Engineer: The target is a bacterial DUF4377 domain-containing protein, possibly just one domain of it: MKSSLLLGALLLAGCAQGPANQVMEVNDQLAHCVGVAPMKCMQVREESSEPWQLFYQQIEGFAFEPGYRYRLEVAVSEVKNPPADGSSLHYQLVRVIEKQPVR

The starting antibody Fv, numbered sequentially along each of its heavy (HC) and light (LC) chains, is: VH: EVQLVQSGAEVKKPGDSLKISCKGSGYTFTDYKIGWVRQKPGKGLEWMGIIDPDSSQTRYSPSSLGQVSISVDKSISTAYLQWSSLKASDTAMYYCARAKKSKSNWPLEWYIEYWGQGTLVTVSS VL: QSVLTQPPSVSAAPGQKVTISCSGSNSNLRSRPFSWYQQLPETAPKLLIYENSKRASGIPDRFSGSKSGTSATLGITGLQTGDEADYYCGTWRNLFERWVFGTGTKVTVL

The predicted pose of the binder on its target:
Amino acid sequence: MKSSLLLGALLLAGCAQGPANQVMEVNDQLAHCVGVAPMKCMQVREESSEPWQLFYQQIEGFAFEPGYRYRLEVAVSEVKNPPADGSSLHYQLVRVIEKQPVR
Amino acid sequence: EVQLVQSGAEVKKPGDSLKISCKGSGYTFTDYKIGWVRQKPGKGLEWMGIIDPDSSQTRYSPSSLGQVSISVDKSISTAYLQWSSLKASDTAMYYCARAKKSKSNWPLEWYIEYWGQGTLVTVSS
Amino acid sequence: QSVLTQPPSVSAAPGQKVTISCSGSNSNLRSRPFSWYQQLPETAPKLLIYENSKRASGIPDRFSGSKSGTSATLGITGLQTGDEADYYCGTWRNLFERWVFGTGTKVTVL
């Protein structure tokens, strides 16, 4: 009885994280991209064997610095009722795995 | 009974346009995402893209982006895969598939639950 | 490139067991729940296993799925001639919302 109530409370308090954290690479420069309006996007990929792609979202807790290539651990979660022009995913920085100067 | 019934086989020439269909029945069409999977002759399964029939939002594989268009007509519970200009390399079996969101606390997991019977597209010069 | 690698083929006599591995090329893939699909000759694929180990409706319990560390495994016990098919693992790559299938394994019943 009390264990069920505690589990229920923990579920309510803890429901924010996706199943597992993901690794992503961030290139050393922003690129021009077009969302709702012209903007600057990070360039990202899952691993070095893949081409860079434009990333229109922000990573909460991550401060991008030009001139560094990053490997990040991020937590990915679903945004309930996303804006019409927004992503259904939310990205939270868990830690910086690597930060290497390119220049 | 959940069914995905696809349009019939197509024999086309390079440069032709084509729109193939996938009609869902036995379930609420807008509750599930529809994906398209191709299988070139003698090859494995390759995911092409997915659509949410409720919002019409799509995601494409890198190889499919800009090459095909995925759409729905939810009034007739039908998803479409469309080419404006076919190539010989588009010769393949094309499956539609119904994706289901996992019931676990992992809201980002989807798996393919049901498959259509396939539409063979042959593009020969 | 992000790949789910499977052995190209496995074979065994009727009544025996085969196992098929599925290994992701990166940590993102290896961390995901896996599903398994059977494609009988000249037919559409069919869901066997989802969420690593759950059998789809109507799938006999001689089909089993598991995941240990970095690799997923499909097991088929009591192998029958009707099990001769191609088998694919698959997963949803949630980081960039992409589906990926394994390279496929042909099961031959000797």
């Amino acid at each position: 009885m009390k264990s069920s109530l505690l589990l229920g409370a923990l579920l309510l308090a803890g429901c924010a994280q996706g199943p597992a954290n993901q690794v992503m690479e961030v290139n050393d420069q922003l690129a021009h991209c077009v969302g709702v309006a012209p903007m600057k996007c990070m360039q990202v990929r899952e691993e070095s064997s893949e081409p860079w792609q434009l990333f229109y979202q922000q990573i909460e807790g991550f401060a991008f610095e030009p001139g560094y290539r990053y490997r990040l651990e991020v937590a990915v979660s679903e945004v309930k009722n996303p804006p019409a022009d927004g992503s259904s995913l939310h990205y939270q920085l868990v830690r910086v795995i690597e930060k290497q100067p390119v220049r | 009974e959940v069914q995905l019934v696809q349009s019939g086989a197509e024999v086309k020439k390079p440069g032709d346009s084509l729109k193939i269909s996938c009609k869902g029945s036995g379930y609420t069409f807008t509750d599930y995402k529809i994906g398209w999977v191709r299988q070139k002759p003698g090859k494995g399964l390759e995911w092409m893209g997915i659509i949410d029939p409720d919002s019409s939002q799509t995601r494409y594989s890198p190889s499919s982006l800009g090459q095909v268009s995925i759409s729905v007509d939810k009034s007739i519970s039908t998803a479409y895969l469309q080419w404006s200009s076919l190539k010989a390399s588009d010769t393949a079996m094309y499956y539609c598939a119904r994706a289901k969101k996992s019931k676990s606390n992992w809201p980002l997991e989807w798996y393919i639950e049901y498959w259509g019977q396939g539409t063979l597209v042959t593009v020969s010069s | 490139q992000s790949v789910l690698t499977q052995p190209p083929s496995v074979s065994a006599a009727p009544g025996q067991k085969v196992t098929i591995s599925c290994s992701g090329s990166n940590s993102n893939l290896r961390s995901r729940p896996f599903s398994w699909y059977q494609q009988l000759p000249e037919t559409a694929p069919k869901l066997l296993i989802y969420e690593n180990s759950k059998r789809a409706s109507g799938i006999p319990d001689r089909f089993s799925g598991s995941k240990s560390g970095t690799s997923a495994t499909l097991g088929i016990t009591g192998l029958q001639t009707g099990d001769e098919a191609d088998y694919y693992c698959g997963t949803w790559r949630n980081l960039f919302e992409r589906w990926v299938f394994g390279t496929g394994t042909k099961v031959t019943v000797l």

Analyst: Every structure and binding outcome here is computed, not measured.

Engineer: Would LC p.Asn94Ile be a gain or a loss for binding?

Analyst: A predicted gain. In CDR-L3, Asn94 only grazes target Gln22, Val76 and Leu89, whereas isoleucine packs against Gln22 and Val76. A branched hydrocarbon probably suits this partly nonpolar patch better than an amide, even though a few contacts elsewhere lapse. This becomes the running best.

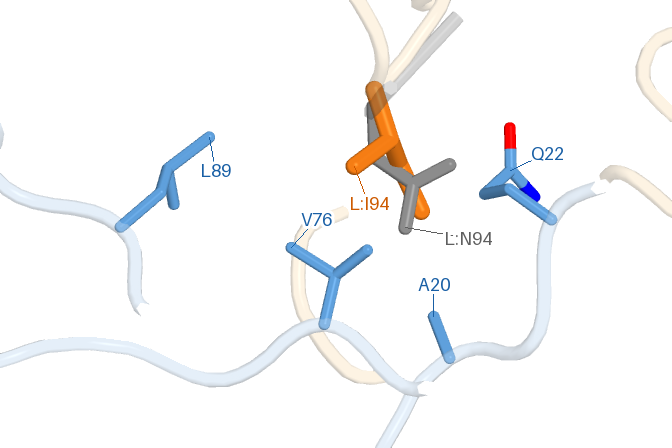
LC p.Asn94Ile near target Gln22, Val76 and Leu89, with the old side chain gray, the new one orange and target residues blue. These views use one predicted model apiece and draw its polar contacts as dashes; only those that persist from model to model count as bonds in the text.

Engineer: Is binding worse or better with HC p.Leu108Asp + LC p.Leu95Val + LC p.Phe96Tyr?

Analyst: Neither; it is predicted to be about unchanged, so the running best stays. In CDR-H3, Asp108 gives up leucine's packing on target Val76 and Glu78, gaining a backbone hydrogen bond to Glu78 but putting like charges together. LC Val95 keeps leucine's contacts, while LC Tyr96 adds hydrogen bonds to target Glu50 and the Glu46 backbone. Gains and costs may cancel.

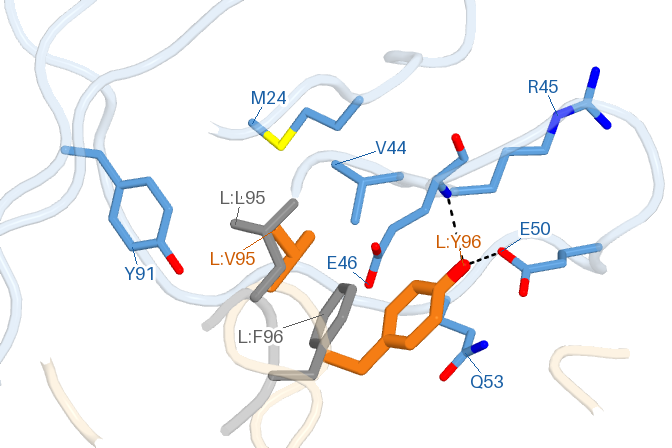
LC p.Leu95Val + LC p.Phe96Tyr near target Met24, Glu46, Glu50 and Gln53.

Engineer: What is the expected outcome of HC p.Ser104Arg + LC p.Asn28Gly + LC p.Phe96Arg?

Analyst: Probably much weaker binding, and the variant has no reliable pose. Glycine removes the CDR-L1 side chain that hydrogen-bonds to target Glu46 and the Val23 backbone. LC Arg96 puts a charge where phenylalanine rested on target Val44 and Gln53. HC Ser104 had no stable contact, making the LC changes likelier causes. None is kept.

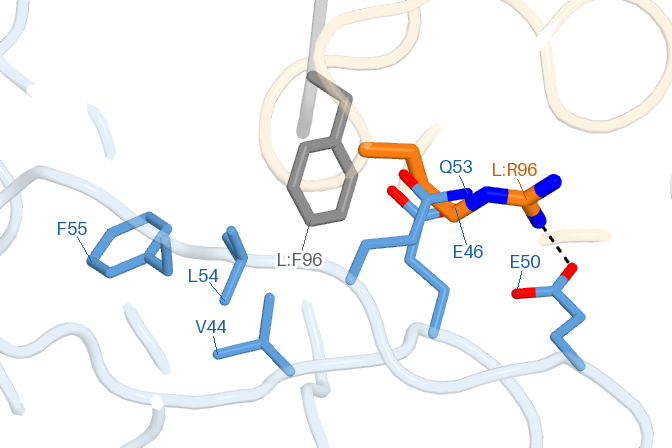
LC p.Phe96Arg near target Val44, Gln53 and Phe55.

Engineer: Suppose LC p.Asn28Lys + LC p.Leu95Tyr were present. Would this be a poorer binder?

Analyst: Yes, a far poorer one in the prediction, and it is dropped. Lys28 lies against target Glu46 without asparagine's hydrogen bonds. Tyr95 keeps target Gln22 and Met24 but trades Glu46 for Val76. The pose moves, and LC hydrogen bonds to target Glu47, Ser49 and Glu50 disappear. Either larger side chain could be responsible.

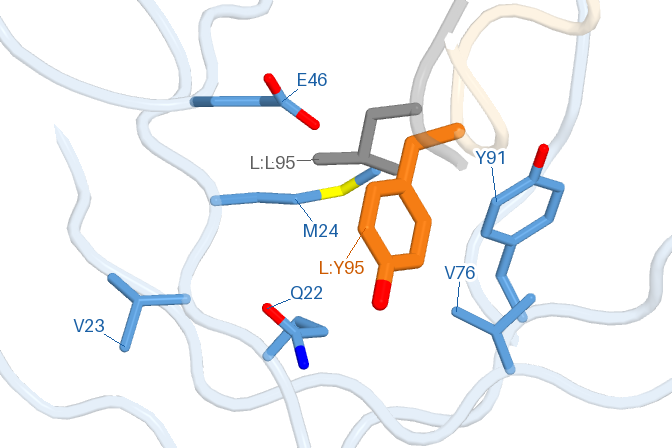
LC p.Leu95Tyr near target Gln22, Met24, Val76 and Tyr91.

Engineer: Does the HC p.Ser102Gly variant bind more tightly or more loosely than the running best?

Analyst: Neither; modelled binding is similar. This CDR-H3 position has no lasting target contact with either residue. The salt bridge from LC Arg93 to target Glu50 disappears at no evident cost. Serine stays.

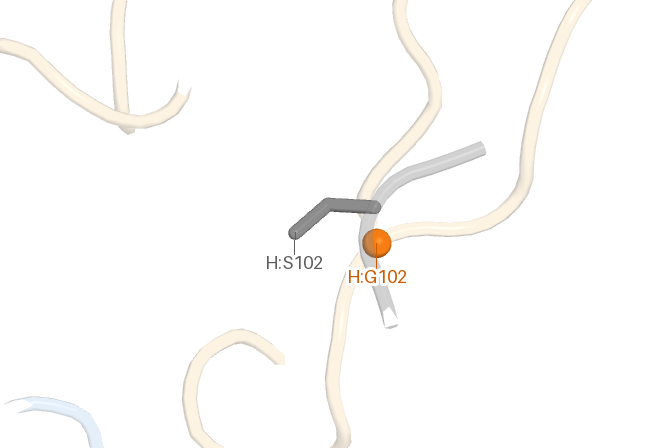
HC p.Ser102Gly, with no target residue near enough to draw.

Engineer: Is LC p.Leu95Ile a gain or a loss?

Analyst: Neither one, by the prediction. Isoleucine packs against target Gln22, Met24 and Glu46 as leucine does, and its backbone hydrogen-bonds to Tyr91. The site seems to accept either shape. The running best keeps leucine.

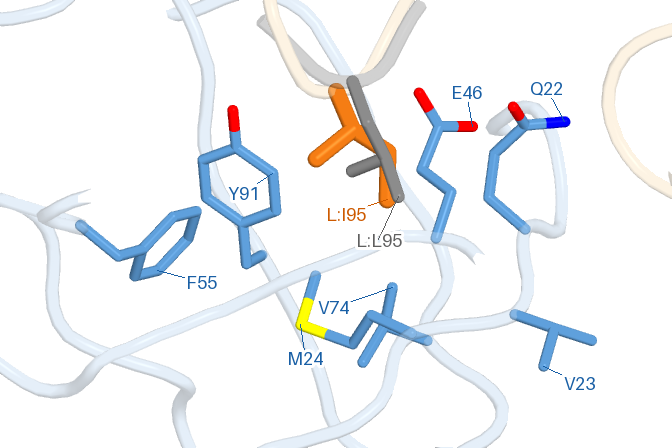
LC p.Leu95Ile near target Gln22, Met24, Glu46 and Tyr91.

Engineer: Is binding worse or better with LC p.Asn26His + LC p.Ser27Tyr + LC p.Leu95Lys?

Analyst: Much worse, as computed, with no dependable pose, so it is discarded. Asn26 had hydrogen-bonded to target Glu47, and Ser27 only brushed Val23. Rings there may crowd CDR-L1, while Lys95 may bury a charge against target Met24. These effects cannot be separated.

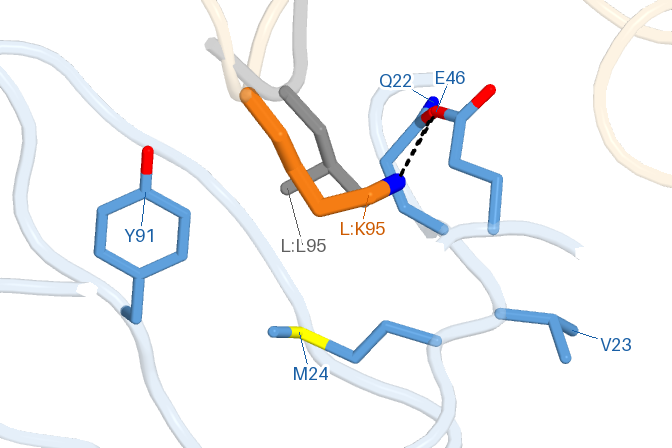
LC p.Leu95Lys near target Gln22, Met24 and Glu46.

Engineer: What should we expect from LC p.Glu97Gln?

Analyst: Probably unchanged binding. Both side chains lean on target Leu89, which suggests that this contact does not need the charge. Glutamate stays.

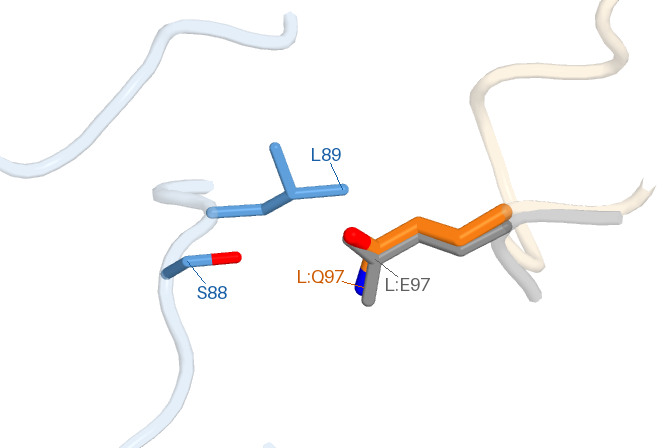
LC p.Glu97Gln beside target Ser88 and Leu89.

Engineer: Would LC p.Asn26Lys + LC p.Leu95Ala + LC p.Phe96Val make a poorer binder?

Analyst: Yes, predicted binding falls sharply, and the variant is set aside. Lys26 loses asparagine's hold on target Glu47, Ala95 no longer reaches Glu46, and Val96 leaves Val44 while touching Arg45, Glu46 and Gln53. The binder settles differently. Shrinking neighboring hydrophobic residues may underfill the interface, though the lost hydrogen bond could matter too.

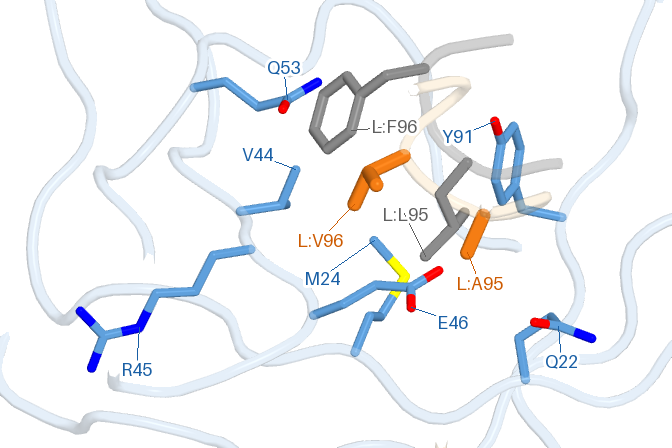
LC p.Leu95Ala + LC p.Phe96Val near target Met24, Val44, Glu46 and Gln53.

Engineer: Does LC p.Leu95Tyr + LC p.Glu97Leu bind more tightly or more loosely?

Analyst: Far more loosely in the model, which cannot place it with confidence. Neither change is kept. Leu95 had fitted against target Gln22, Met24 and Glu46, and Glu97 against Leu89. Both variants carrying Tyr95 fare badly, which casts suspicion on it, but each includes another change.

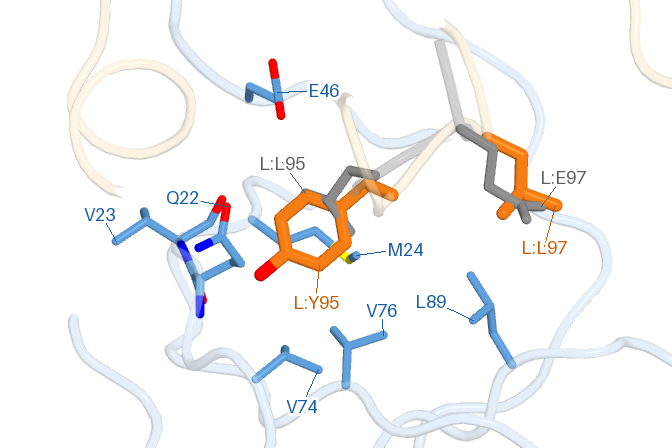
LC p.Leu95Tyr + LC p.Glu97Leu near target Gln22, Met24, Glu46 and Leu89.

Engineer: Would HC p.Ser104Glu + HC p.Pro107Arg + LC p.Leu95Phe be a gain or a loss?

Analyst: Neither is predicted, so the running best stands. HC position 104 remains without a stable contact, and HC position 107 moves from grazing target Gln17 and Gly18 to grazing Ala20. LC Phe95 keeps leucine's partners and adds target Val74 and Tyr91. A ring apparently fits, so any trouble with tyrosine may come from its hydroxyl.

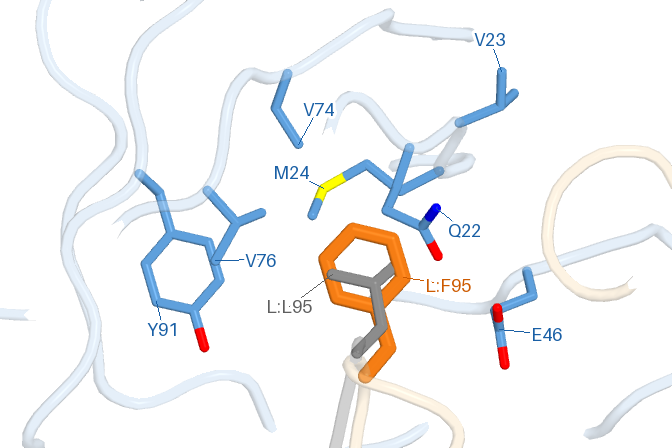
LC p.Leu95Phe near target Gln22, Met24, Val74 and Tyr91.

Engineer: Is binding worse or better with HC p.Gln57Asn + HC p.Lys103Thr?

Analyst: Better, as predicted, and this becomes the running best. In CDR-H2, Gln57 hydrogen-bonded to the backbone of target Ala84. Asn57 instead bonds to the Pro83 and Gly86 backbone and packs on Pro82. HC Ser55, Thr58 and Arg59 also engage that loop, while the start of the LC loses hydrogen bonds. HC Thr103 just skims target Gln17, where lysine had no stable contact. The shorter amide plausibly draws the loop closer, though neither change is isolated.

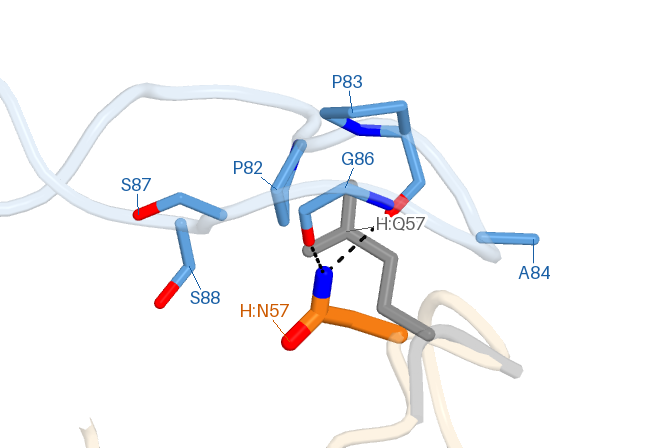
HC p.Gln57Asn near target Pro82, Pro83, Ala84 and Gly86, with the old binder laid onto the new pose.

Engineer: What is the expected outcome of LC p.Ile94Tyr?

Analyst: Probably diminished binding, so isoleucine stays. Tyrosine keeps target Val76, reaches Ala20 and swaps packing on Gln22 for a hydrogen bond. However, LC Ser25 and Asn28 lose their hydrogen bonds to target Glu47, Glu46 and Val23. The larger ring may nudge CDR-L1 out of place.

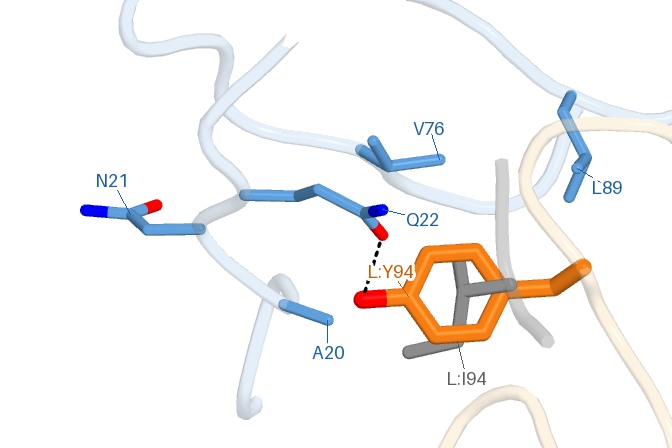
LC p.Ile94Tyr near target Ala20, Gln22 and Val76.

Engineer: Suppose HC p.Asn57Leu + LC p.Phe96Ile were present. Would this be a poorer binder?

Analyst: Yes, the prediction is poorer, and both are dropped. Leucine's side chain cannot replace asparagine's hydrogen bonds to target Pro83 and Gly86, and HC Thr58 also lets go of Ala84. In this running best, LC Phe96 covers target Val44, Arg45, Glu46 and Gln53; isoleucine retains only Gln53. Either loss could contribute.

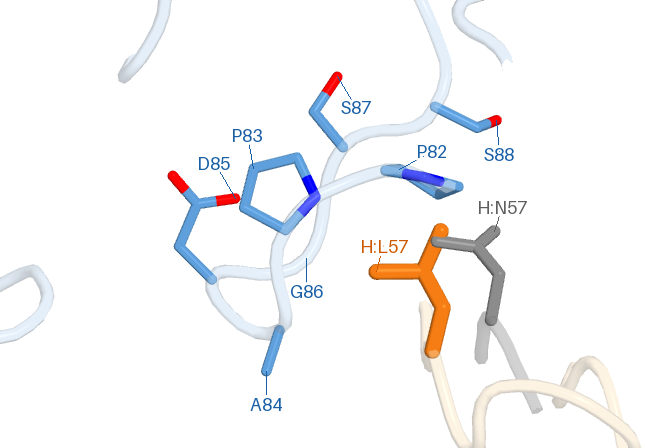
HC p.Asn57Leu beside the target loop from Pro82 to Ser88.

Engineer: Does HC p.Thr58Ser + HC p.Ser104Gly + LC p.Phe96Leu bind more tightly or more loosely?

Analyst: Neither; it is expected to bind about as well, so nothing is carried forward. HC Ser58 preserves the backbone-to-backbone bond with target Ala84, and HC Gly104 loses only a glancing touch on Gln17. LC Leu96 still covers target Val44, Glu46 and Gln53 and reaches Phe55, so an aromatic ring seems optional.

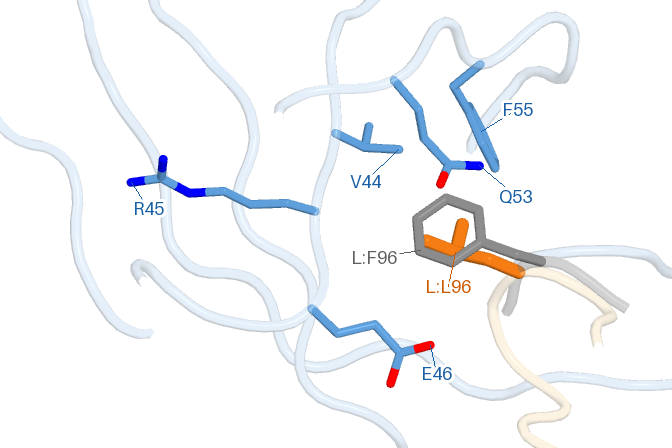
LC p.Phe96Leu near target Val44, Glu46, Gln53 and Phe55.

Engineer: Would HC p.Arg59Lys + LC p.Leu95Ile + LC p.Arg98Ser be a gain or a loss?

Analyst: A computed gain, and all three are kept. HC Lys59 retains arginine's hydrogen bond to the target Gly86 backbone. LC Ile95 keeps most of leucine's contacts and was neutral alone earlier. LC Ser98 gives up arginine's hydrogen bond to target Gln53, against which HC Pro62 now packs, and HC Leu108 reaches target Pro19. Removing long arginines may allow a closer fit, but the contacts do not clearly explain the gain.

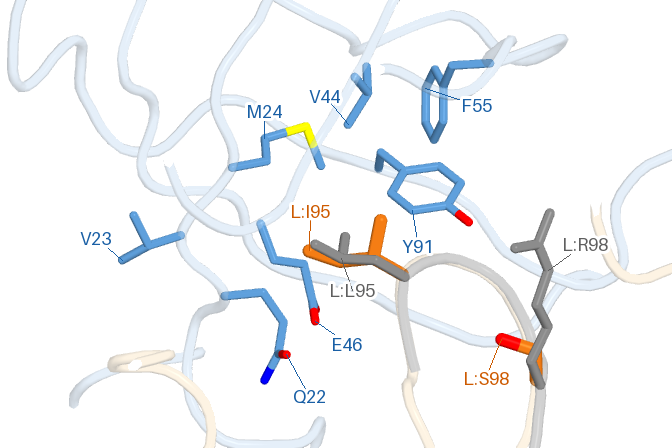
LC p.Leu95Ile + LC p.Arg98Ser near target Gln22, Met24, Glu46 and Tyr91.

Engineer: Which design is best overall?

Analyst: That last variant, predicted to bind far better than the start, with a confidently modelled interface. It carries HC p.Gln57Asn + HC p.Arg59Lys + HC p.Lys103Thr + LC p.Asn94Ile + LC p.Leu95Ile + LC p.Arg98Ser: VH: EVQLVQSGAEVKKPGDSLKISCKGSGYTFTDYKIGWVRQKPGKGLEWMGIIDPDSSNTKYSPSSLGQVSISVDKSISTAYLQWSSLKASDTAMYYCARAKKSTSNWPLEWYIEYWGQGTLVTVSS VL: QSVLTQPPSVSAAPGQKVTISCSGSNSNLRSRPFSWYQQLPETAPKLLIYENSKRASGIPDRFSGSKSGTSATLGITGLQTGDEADYYCGTWRIIFESWVFGTGTKVTVL

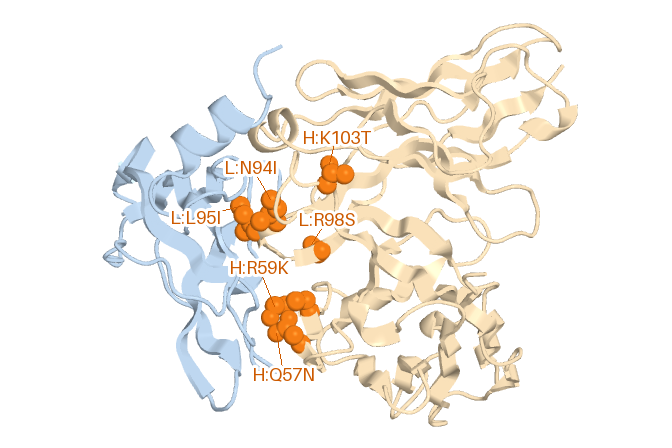
The final complex, with the target pale blue, the binder pale orange and side chains that differ from the start as orange spheres.

Engineer: What does this target want from a binder?

Analyst: The predictions favor a hydrophobic CDR-L3 center. That means isoleucine at LC 94 against target Gln22 and Val76, leucine or isoleucine at LC 95 against Met24, and phenylalanine or leucine at LC 96 against Val44 and Gln53.

Around it, they favor polar partners: LC Asn26, Asn28 and Arg93 for the acidic patch of target Glu46, Glu47 and Glu50, and HC Asn57 with its neighbors for the backbone from target Pro83 to Gly86. HC Lys101 and Leu108 meet target Glu78, though variants losing those contacts can hold level. HC 102 and 104 appear permissive.

The predictions argue against tyrosine at LC 94. Less certainly, because these changes come in combinations, they also disfavor replacing those asparagines, putting tyrosine at LC 95, placing a positive charge at LC 95 or 96, or making both of those residues small.